User: The target is cytochrome c from Oceanospirillaceae.

Target sequence: MKKYMTAAVGGVLLVSALSVQAAEVDDAIEYRQGIFNAFKWNLGPMGAMIKGKMPYDQAQFTLHAQRLETLSHMPLEGFVEGSDSGDTDAKAEIWSDMDTFSAGFDKLQTNAAALVEASNTGDMEQIKPAFGAVAKSCKGCHDNFRKD

Starting binder: SDRDAERAWDNFLDNLMLGDVADQAAEIYARRRSGDPGIDPDIELLLEMLEDLRPSLQRQLRENPGNREAQAKLAAVRELEALLKRIRAERQQ

A model of the two together, with the target as the first chain:
Amino acid sequence: MKKYMTAAVGGVLLVSALSVQAAEVDDAIEYRQGIFNAFKWNLGPMGAMIKGKMPYDQAQFTLHAQRLETLSHMPLEGFVEGSDSGDTDAKAEIWSDMDTFSAGFDKLQTNAAALVEASNTGDMEQIKPAFGAVAKSCKGCHDNFRKD
Amino acid sequence: SDRDAERAWDNFLDNLMLGDVADQAAEIYARRRSGDPGIDPDIELLLEMLEDLRPSLQRQLRENPGNREAQAKLAAVRELEALLKRIRAERQQ
């Protein structure tokens, strides 16, 4: 009885610990991808307004820019160590050179803040270059993120 | 899956950037002879954006050499680079 109960308790703890660790990695991957989907949700309408495919509305554009700026602070915490294994193309180099990877998000955050400021002017000649800089920053983060 | 979503996000960014460059290049072409000094740094930003697109499109072709969409996008990158460089040269005359 004690021998089997000790083995069963030990087995359950080992399985539970492995399941929590695997679920933590899977949740982190899902979390950061959720944030990038939210980027897309806000970038799409802003791009459509800039291209004239949607009527430009300064209040709506500014709201999307503010959301994007807020969201730009969130993805990094979803890159937990070990989350290059699983349903992801994330590079292992992210964790061996975290300073370079995190600097990409600093640049995105700076450019997103500048886009909010440009959106407050209502001046399309300021908004278009600021939007382009944000898109470029997103691309730069992905180049540091994705396996070849 | 999450990997499929990552790839959809990459494709979205490539399309967004390429479309933005194409639209701004057309606007710059229309105003290429104006005295607006802001055009010149805008040309340089667009050329940088085109350079950033090239590795992503080349990776897509390495993954699938028959990817006609990636081939067409890379051709568009080259055409837009040539246009922007021509406008830049004309403005220096």

All structures and binding effects here are computed predictions, with no experimental measurement behind them.

The first trial puts methionine in place of the binder's Asp42. What happens?

Expert: The mutation is predicted to be harmless. On helix 2, methionine rests against the target's Pro129, which aspartate only grazes, but this brings no advantage. The starting binder remains the template, the best design so far.

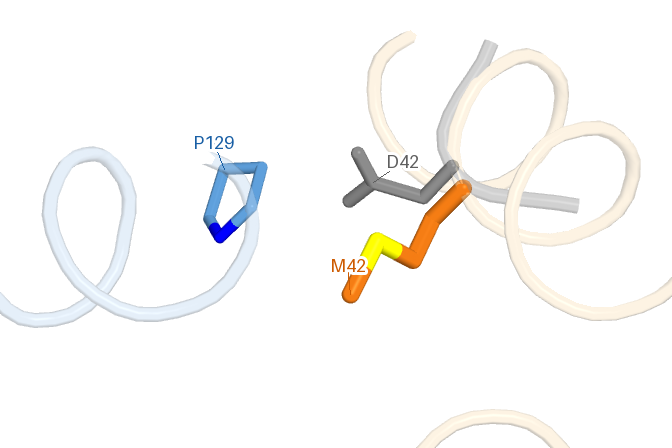
Methionine in place of Asp42 near target Pro129, with the old side chain gray, the new one orange and target residues blue. In every panel, a dashed line is a polar contact in that particular model; the text counts only contacts that most of the models share.

User: What about proline in place of Phe12?

Expert: It is predicted to be very harmful. Phe12, on helix 1, lies against the target's Lys40, Leu43 and Gly44, and the variant has no reliable bound structure. Proline probably both removes that packing and disturbs the helix.

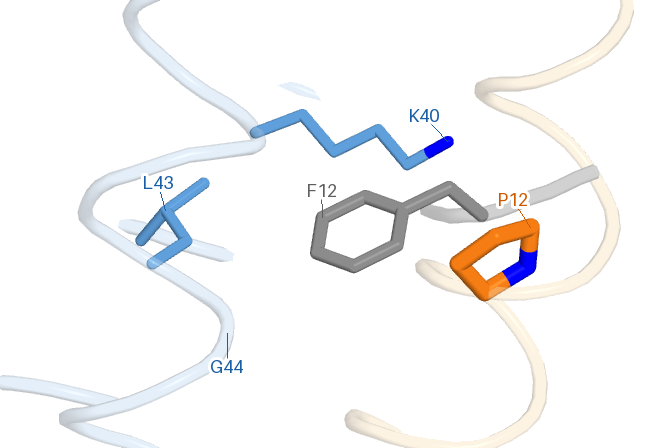
Proline in place of Phe12, near target Lys40, Leu43 and Gly44.

User: And glutamate in place of Ser56?

Expert: This too is predicted to be very harmful. Ser56, on helix 2, only brushes the target's Lys139, so its contacts do not explain why the variant cannot be docked with confidence.

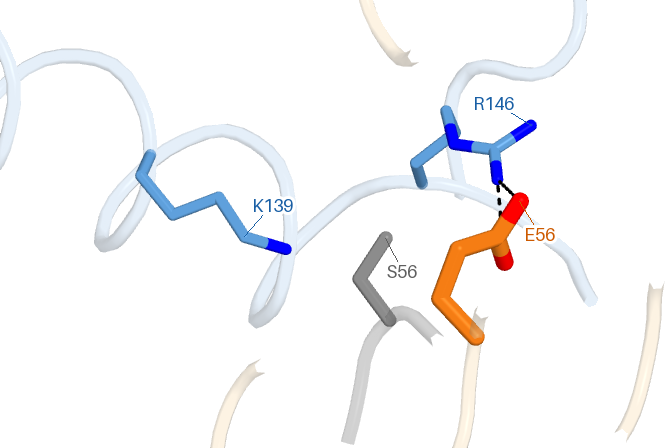
Glutamate in place of Ser56, near target Lys139 and Arg146.

User: How about asparagine in place of Asp2, leucine in place of Glu6 and lysine in place of Asp14?

Expert: Together they are predicted to be severely harmful. In the template's helix 1, Asp2 touches the target's Ile29 and Asp87, Glu6 hydrogen-bonds to its Thr88 and Asp89 backbone, and Asp14 forms a salt bridge with its Lys139. No dependable complex emerges for the variant. Lost hydrogen bonds or charge repulsion could contribute, but no single mutation can be blamed.

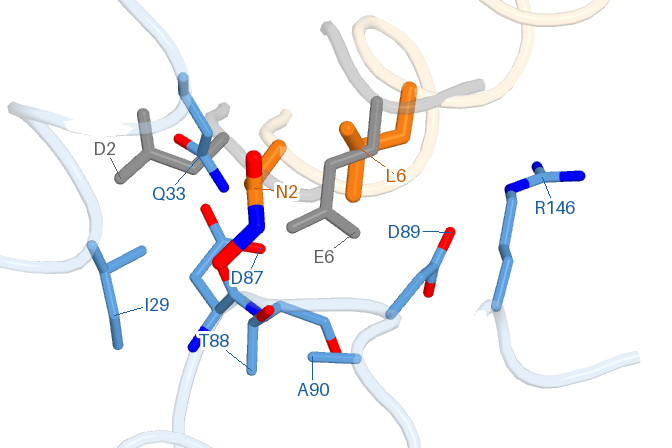
Leucine in place of Glu6 and asparagine in place of Asp2, near target Ile29, Gln33, Asp87 and Thr88.

User: And histidine in place of Asp2, glutamate in place of Gln24 and alanine in place of Ser56?

Expert: The set is predicted to be harmless, and the template stays. Histidine removes a negative charge beside the target's Asp87 and reaches its Glu30. The other two positions hardly meet the target, before or after.

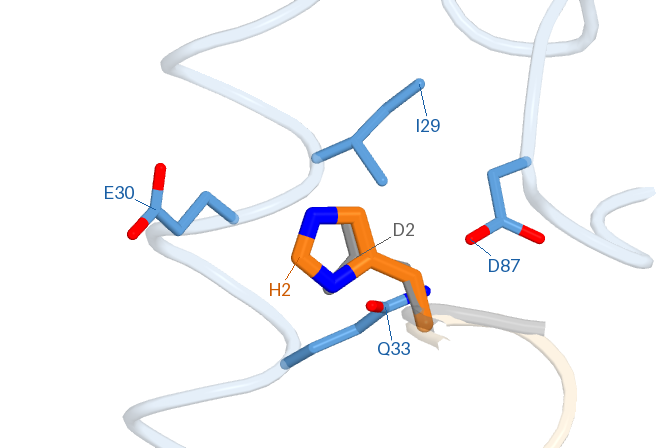
Histidine in place of Asp2, near target Ile29, Glu30 and Asp87.

User: What does phenylalanine in place of Asp20 do?

Expert: It is predicted to be very helpful, and this variant becomes the template. Aspartate, on helix 1, only skims the surface, whereas the ring settles against the target's Ile50, Lys128, Phe131 and Gly132. Covering this largely nonpolar patch probably explains the gain.

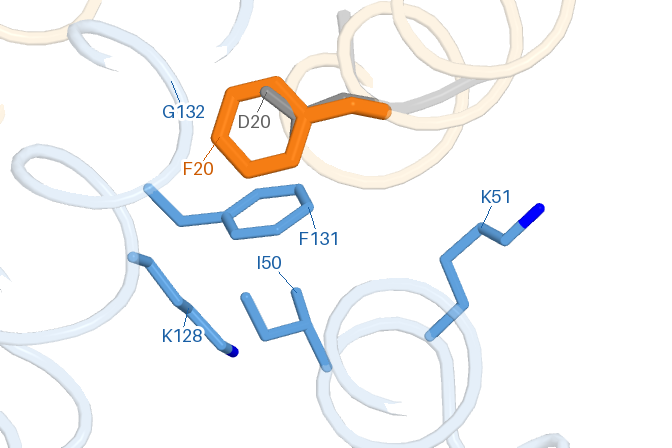
Phenylalanine in place of Asp20, near target Ile50, Lys128, Phe131 and Gly132.

User: And isoleucine in place of Leu13?

Expert: This swap is predicted to be harmless, though it is not kept. Both side chains reach from helix 1 to the target's Cys138, and isoleucine also meets its Lys139. Their similar size and nonpolar character seem to serve equally well.

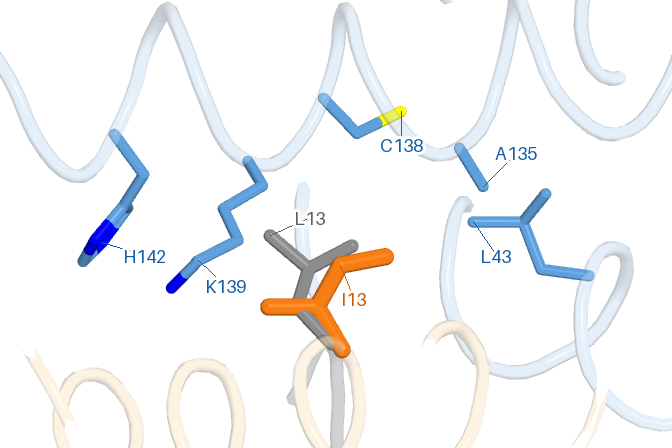
Isoleucine in place of Leu13, near target Cys138 and Lys139.

User: What about glutamate in place of Asp2?

Expert: The prediction is a harmless change, leaving the template as it is. Glutamate keeps the contacts with the target's Ile29 and Asp87 and adds its Glu30, where like charges may offset the extra packing.

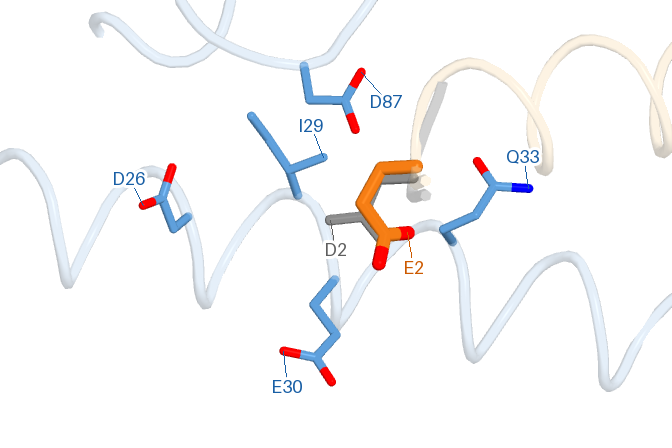
Glutamate in place of Asp2, near target Ile29, Glu30 and Asp87.

User: And serine in place of Phe20?

Expert: Serine is predicted to be very harmful. Small and polar, it loses the target's Ile50 and Phe131 and scarcely reaches its Lys128 and Gly132, which supports the idea that this patch needs nonpolar bulk. The binder's Arg3 also loses some bonds to a target loop.

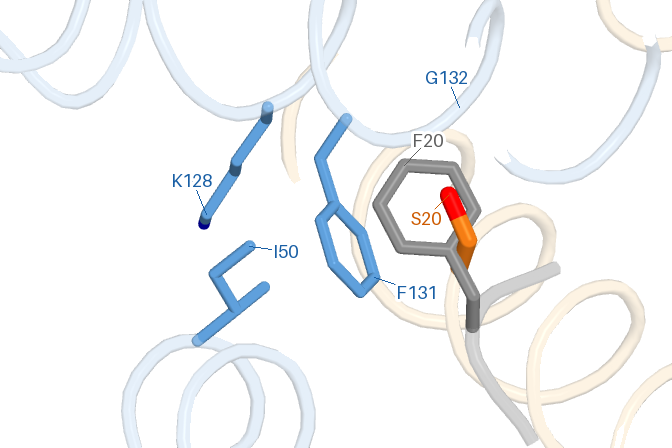
Serine in place of Phe20, near target Ile50, Lys128, Phe131 and Gly132.

User: What comes of tryptophan in place of both Gly19 and Asp42, with glutamate in place of Arg59?

Expert: The combination is predicted to be strongly harmful. Trp19 gains packing with the target's Gly47 and Lys51, and Trp42 with its Lys128 and Pro129, but the binder's Phe20 loses target Ile50. On helix 2, Glu59 puts a negative charge near the target's Asp148, where arginine rests in the template. Crowding or repulsion may be responsible; the trial cannot separate them.

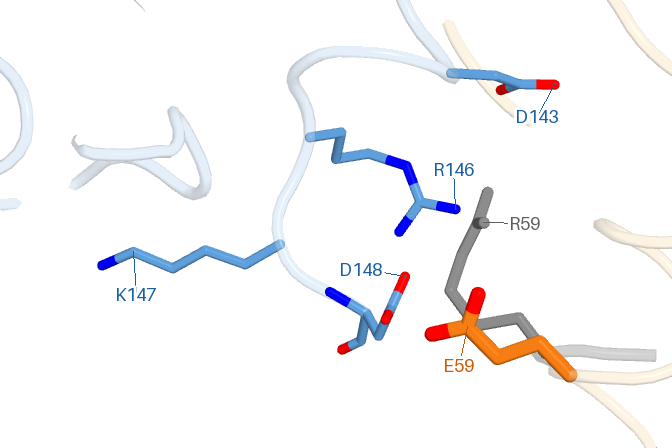
Glutamate in place of Arg59, near target Arg146 and Asp148.

User: And tyrosine in place of both Asp14 and Asp36, with glycine in place of Asp23?

Expert: These are predicted to be harmful together. Tyr14 trades a salt bridge with the target's Lys139 for packing, and Gly23 gives up contact with its Lys51. In a binder loop, Asp36 lies near target Glu125, while tyrosine finds no lasting partner. The lost bridge or a more flexible helix 1 could account for the decline.

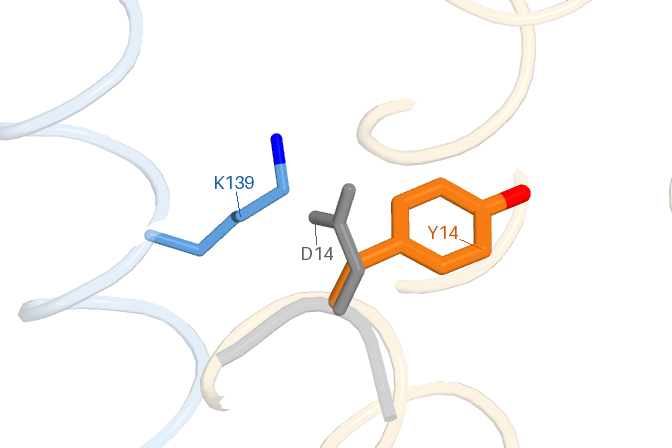
Tyrosine in place of Asp14, near target Lys139.

User: How does alanine in place of Asp52 fare?

Expert: It is predicted to be harmless, and is not carried forward. This helix 2 position loses its salt bridge to the target's Lys136, but the binder's Glu48 takes up that lysine, perhaps compensating.

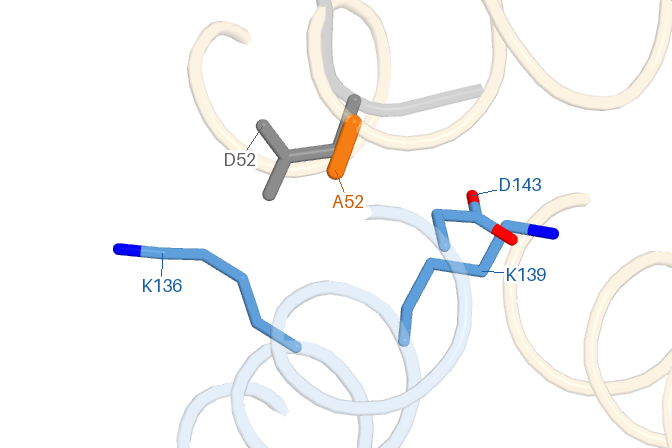
Alanine in place of Asp52, near target Lys136, Lys139 and Asp143.

User: And tyrosine in place of Asp2?

Expert: Tyrosine is predicted to be harmless here, so the template stands. It retains the target's Ile29 and Asp87 and adds a hydrogen bond to its Glu30, without evident benefit. The position appears tolerant.

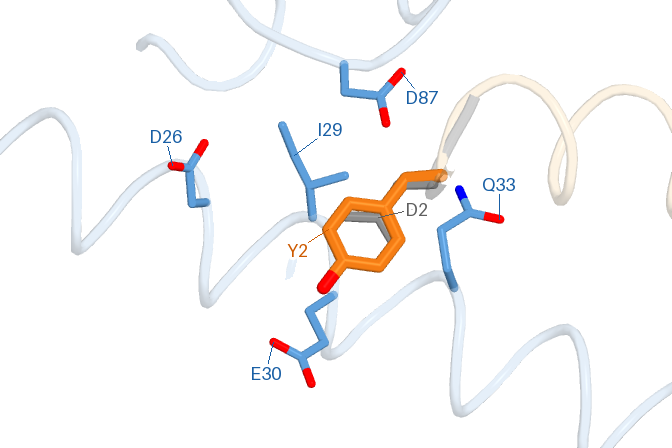
Tyrosine in place of Asp2, near target Ile29, Glu30 and Asp87.

User: What about histidine in place of Asp2, methionine in place of Asp42 and glutamine in place of Asp52?

Expert: The trio is predicted to be helpful, and all three enter the template. His2 gains a hydrogen bond to the target's Asp26 and contact with its Glu30. Met42 lies against the target's Lys128 and Pro129, where aspartate makes little contact. Gln52 exchanges the salt bridge with target Lys136 for a hydrogen bond to that residue's backbone, while the binder's Glu48 supplies a new bridge.

His2 and Met42 each appear in earlier neutral variants, and Gln52 is never tried alone, so small effects may be adding up.

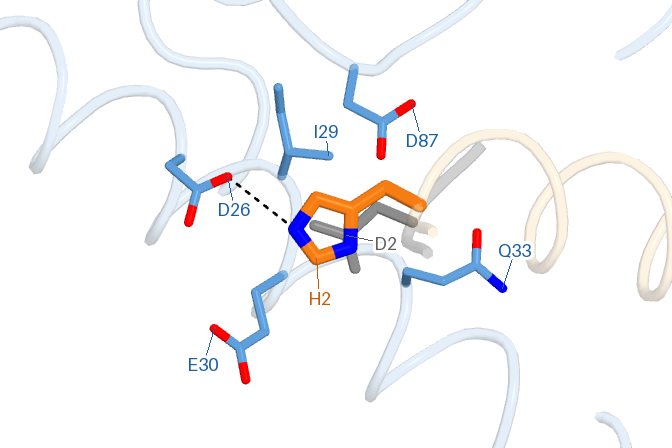
Histidine in place of Asp2, near target Asp26, Ile29, Glu30 and Asp87.

User: And proline in place of Leu16, tryptophan in place of Glu48 and glutamate in place of Met49?

Expert: This set is predicted to be very harmful. In the template, Leu16 touches the target's Leu43 and Phe131, Glu48 pairs with its Lys136, and Met49 covers its Gly132 and Lys136. The variant has no trustworthy placement. Proline may distort helix 1 while the others disrupt helix 2's contacts, but their shares are unknown.

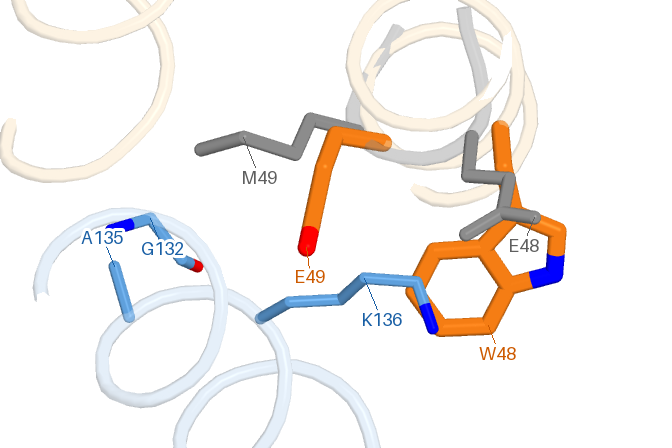
Tryptophan in place of Glu48 and glutamate in place of Met49, overlaid on the template's pose near target Gly132, Ala135 and Lys136.

User: What about tryptophan in place of Phe20?

Expert: It is predicted to be very harmful. Tryptophan still meets the target's Lys128, Phe131 and Gly132 but loses its Ile50, and the binder's Gln52 no longer packs against target Lys136. The larger ring probably fits poorly, suggesting that shape matters as well as nonpolar character.

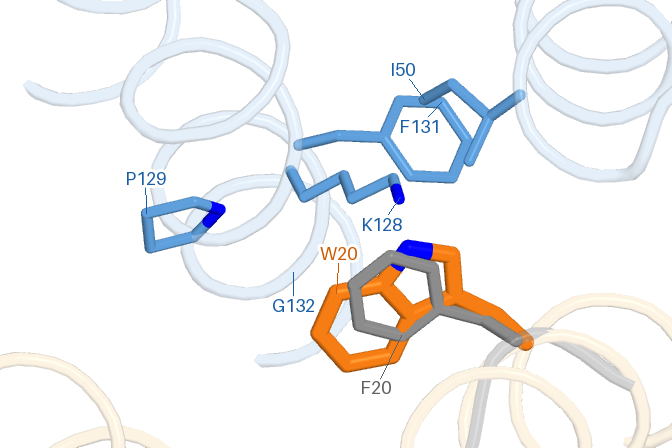
Tryptophan in place of Phe20, near target Ile50, Lys128, Phe131 and Gly132.

User: Which design is best overall, and what does this target want?

Expert: The best carries His2, Phe20, Met42 and Gln52. It is predicted to be far better than the start, with a confidently modelled interface.

Its sequence: SHRDAERAWDNFLDNLMLGFVADQAAEIYARRRSGDPGIDPMIELLLEMLEQLRPSLQRQLRENPGNREAQAKLAAVRELEALLKRIRAERQQ

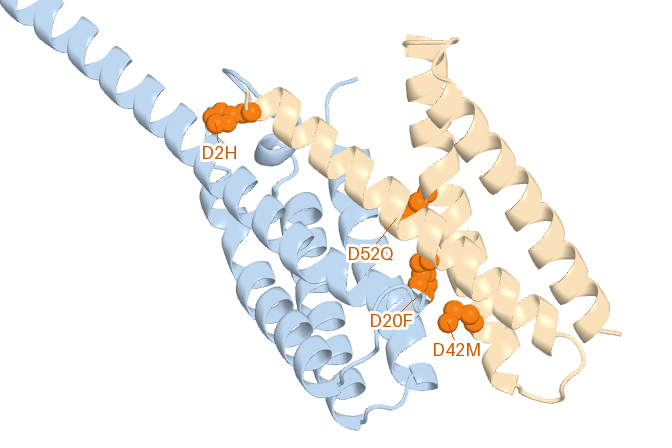
The whole final complex, with the target pale blue, the binder pale orange and side chains that differ from the start as orange spheres.

The predictions favor phenylalanine at binder position 20, against the target's Ile50 and Phe131, well ahead of aspartate, serine or tryptophan. It extends a nonpolar face of helix 1 formed by Trp9, Phe12, Leu13, Leu16 and Met17. Isoleucine serves equally at 13, while the roles of Trp9 and Met17 rest on modelled contacts alone.

Around that face, the favored design pairs opposite charges: binder Arg3 and Arg7 with the target's acidic loop at Asp87 and Asp89, and binder Asp10, Asp14 and Glu48 with target Arg146, Lys139 and Lys136, respectively. Binder positions 2, 42 and 52 tolerate change, with histidine, methionine and glutamine favored as a set.

The predictions argue against proline within helix 1 and glutamate at 56. Less certainly, since these come only from combined mutations, they discourage removing the acid at 14, reversing the charge at 59 or placing tryptophans at 19 and 42.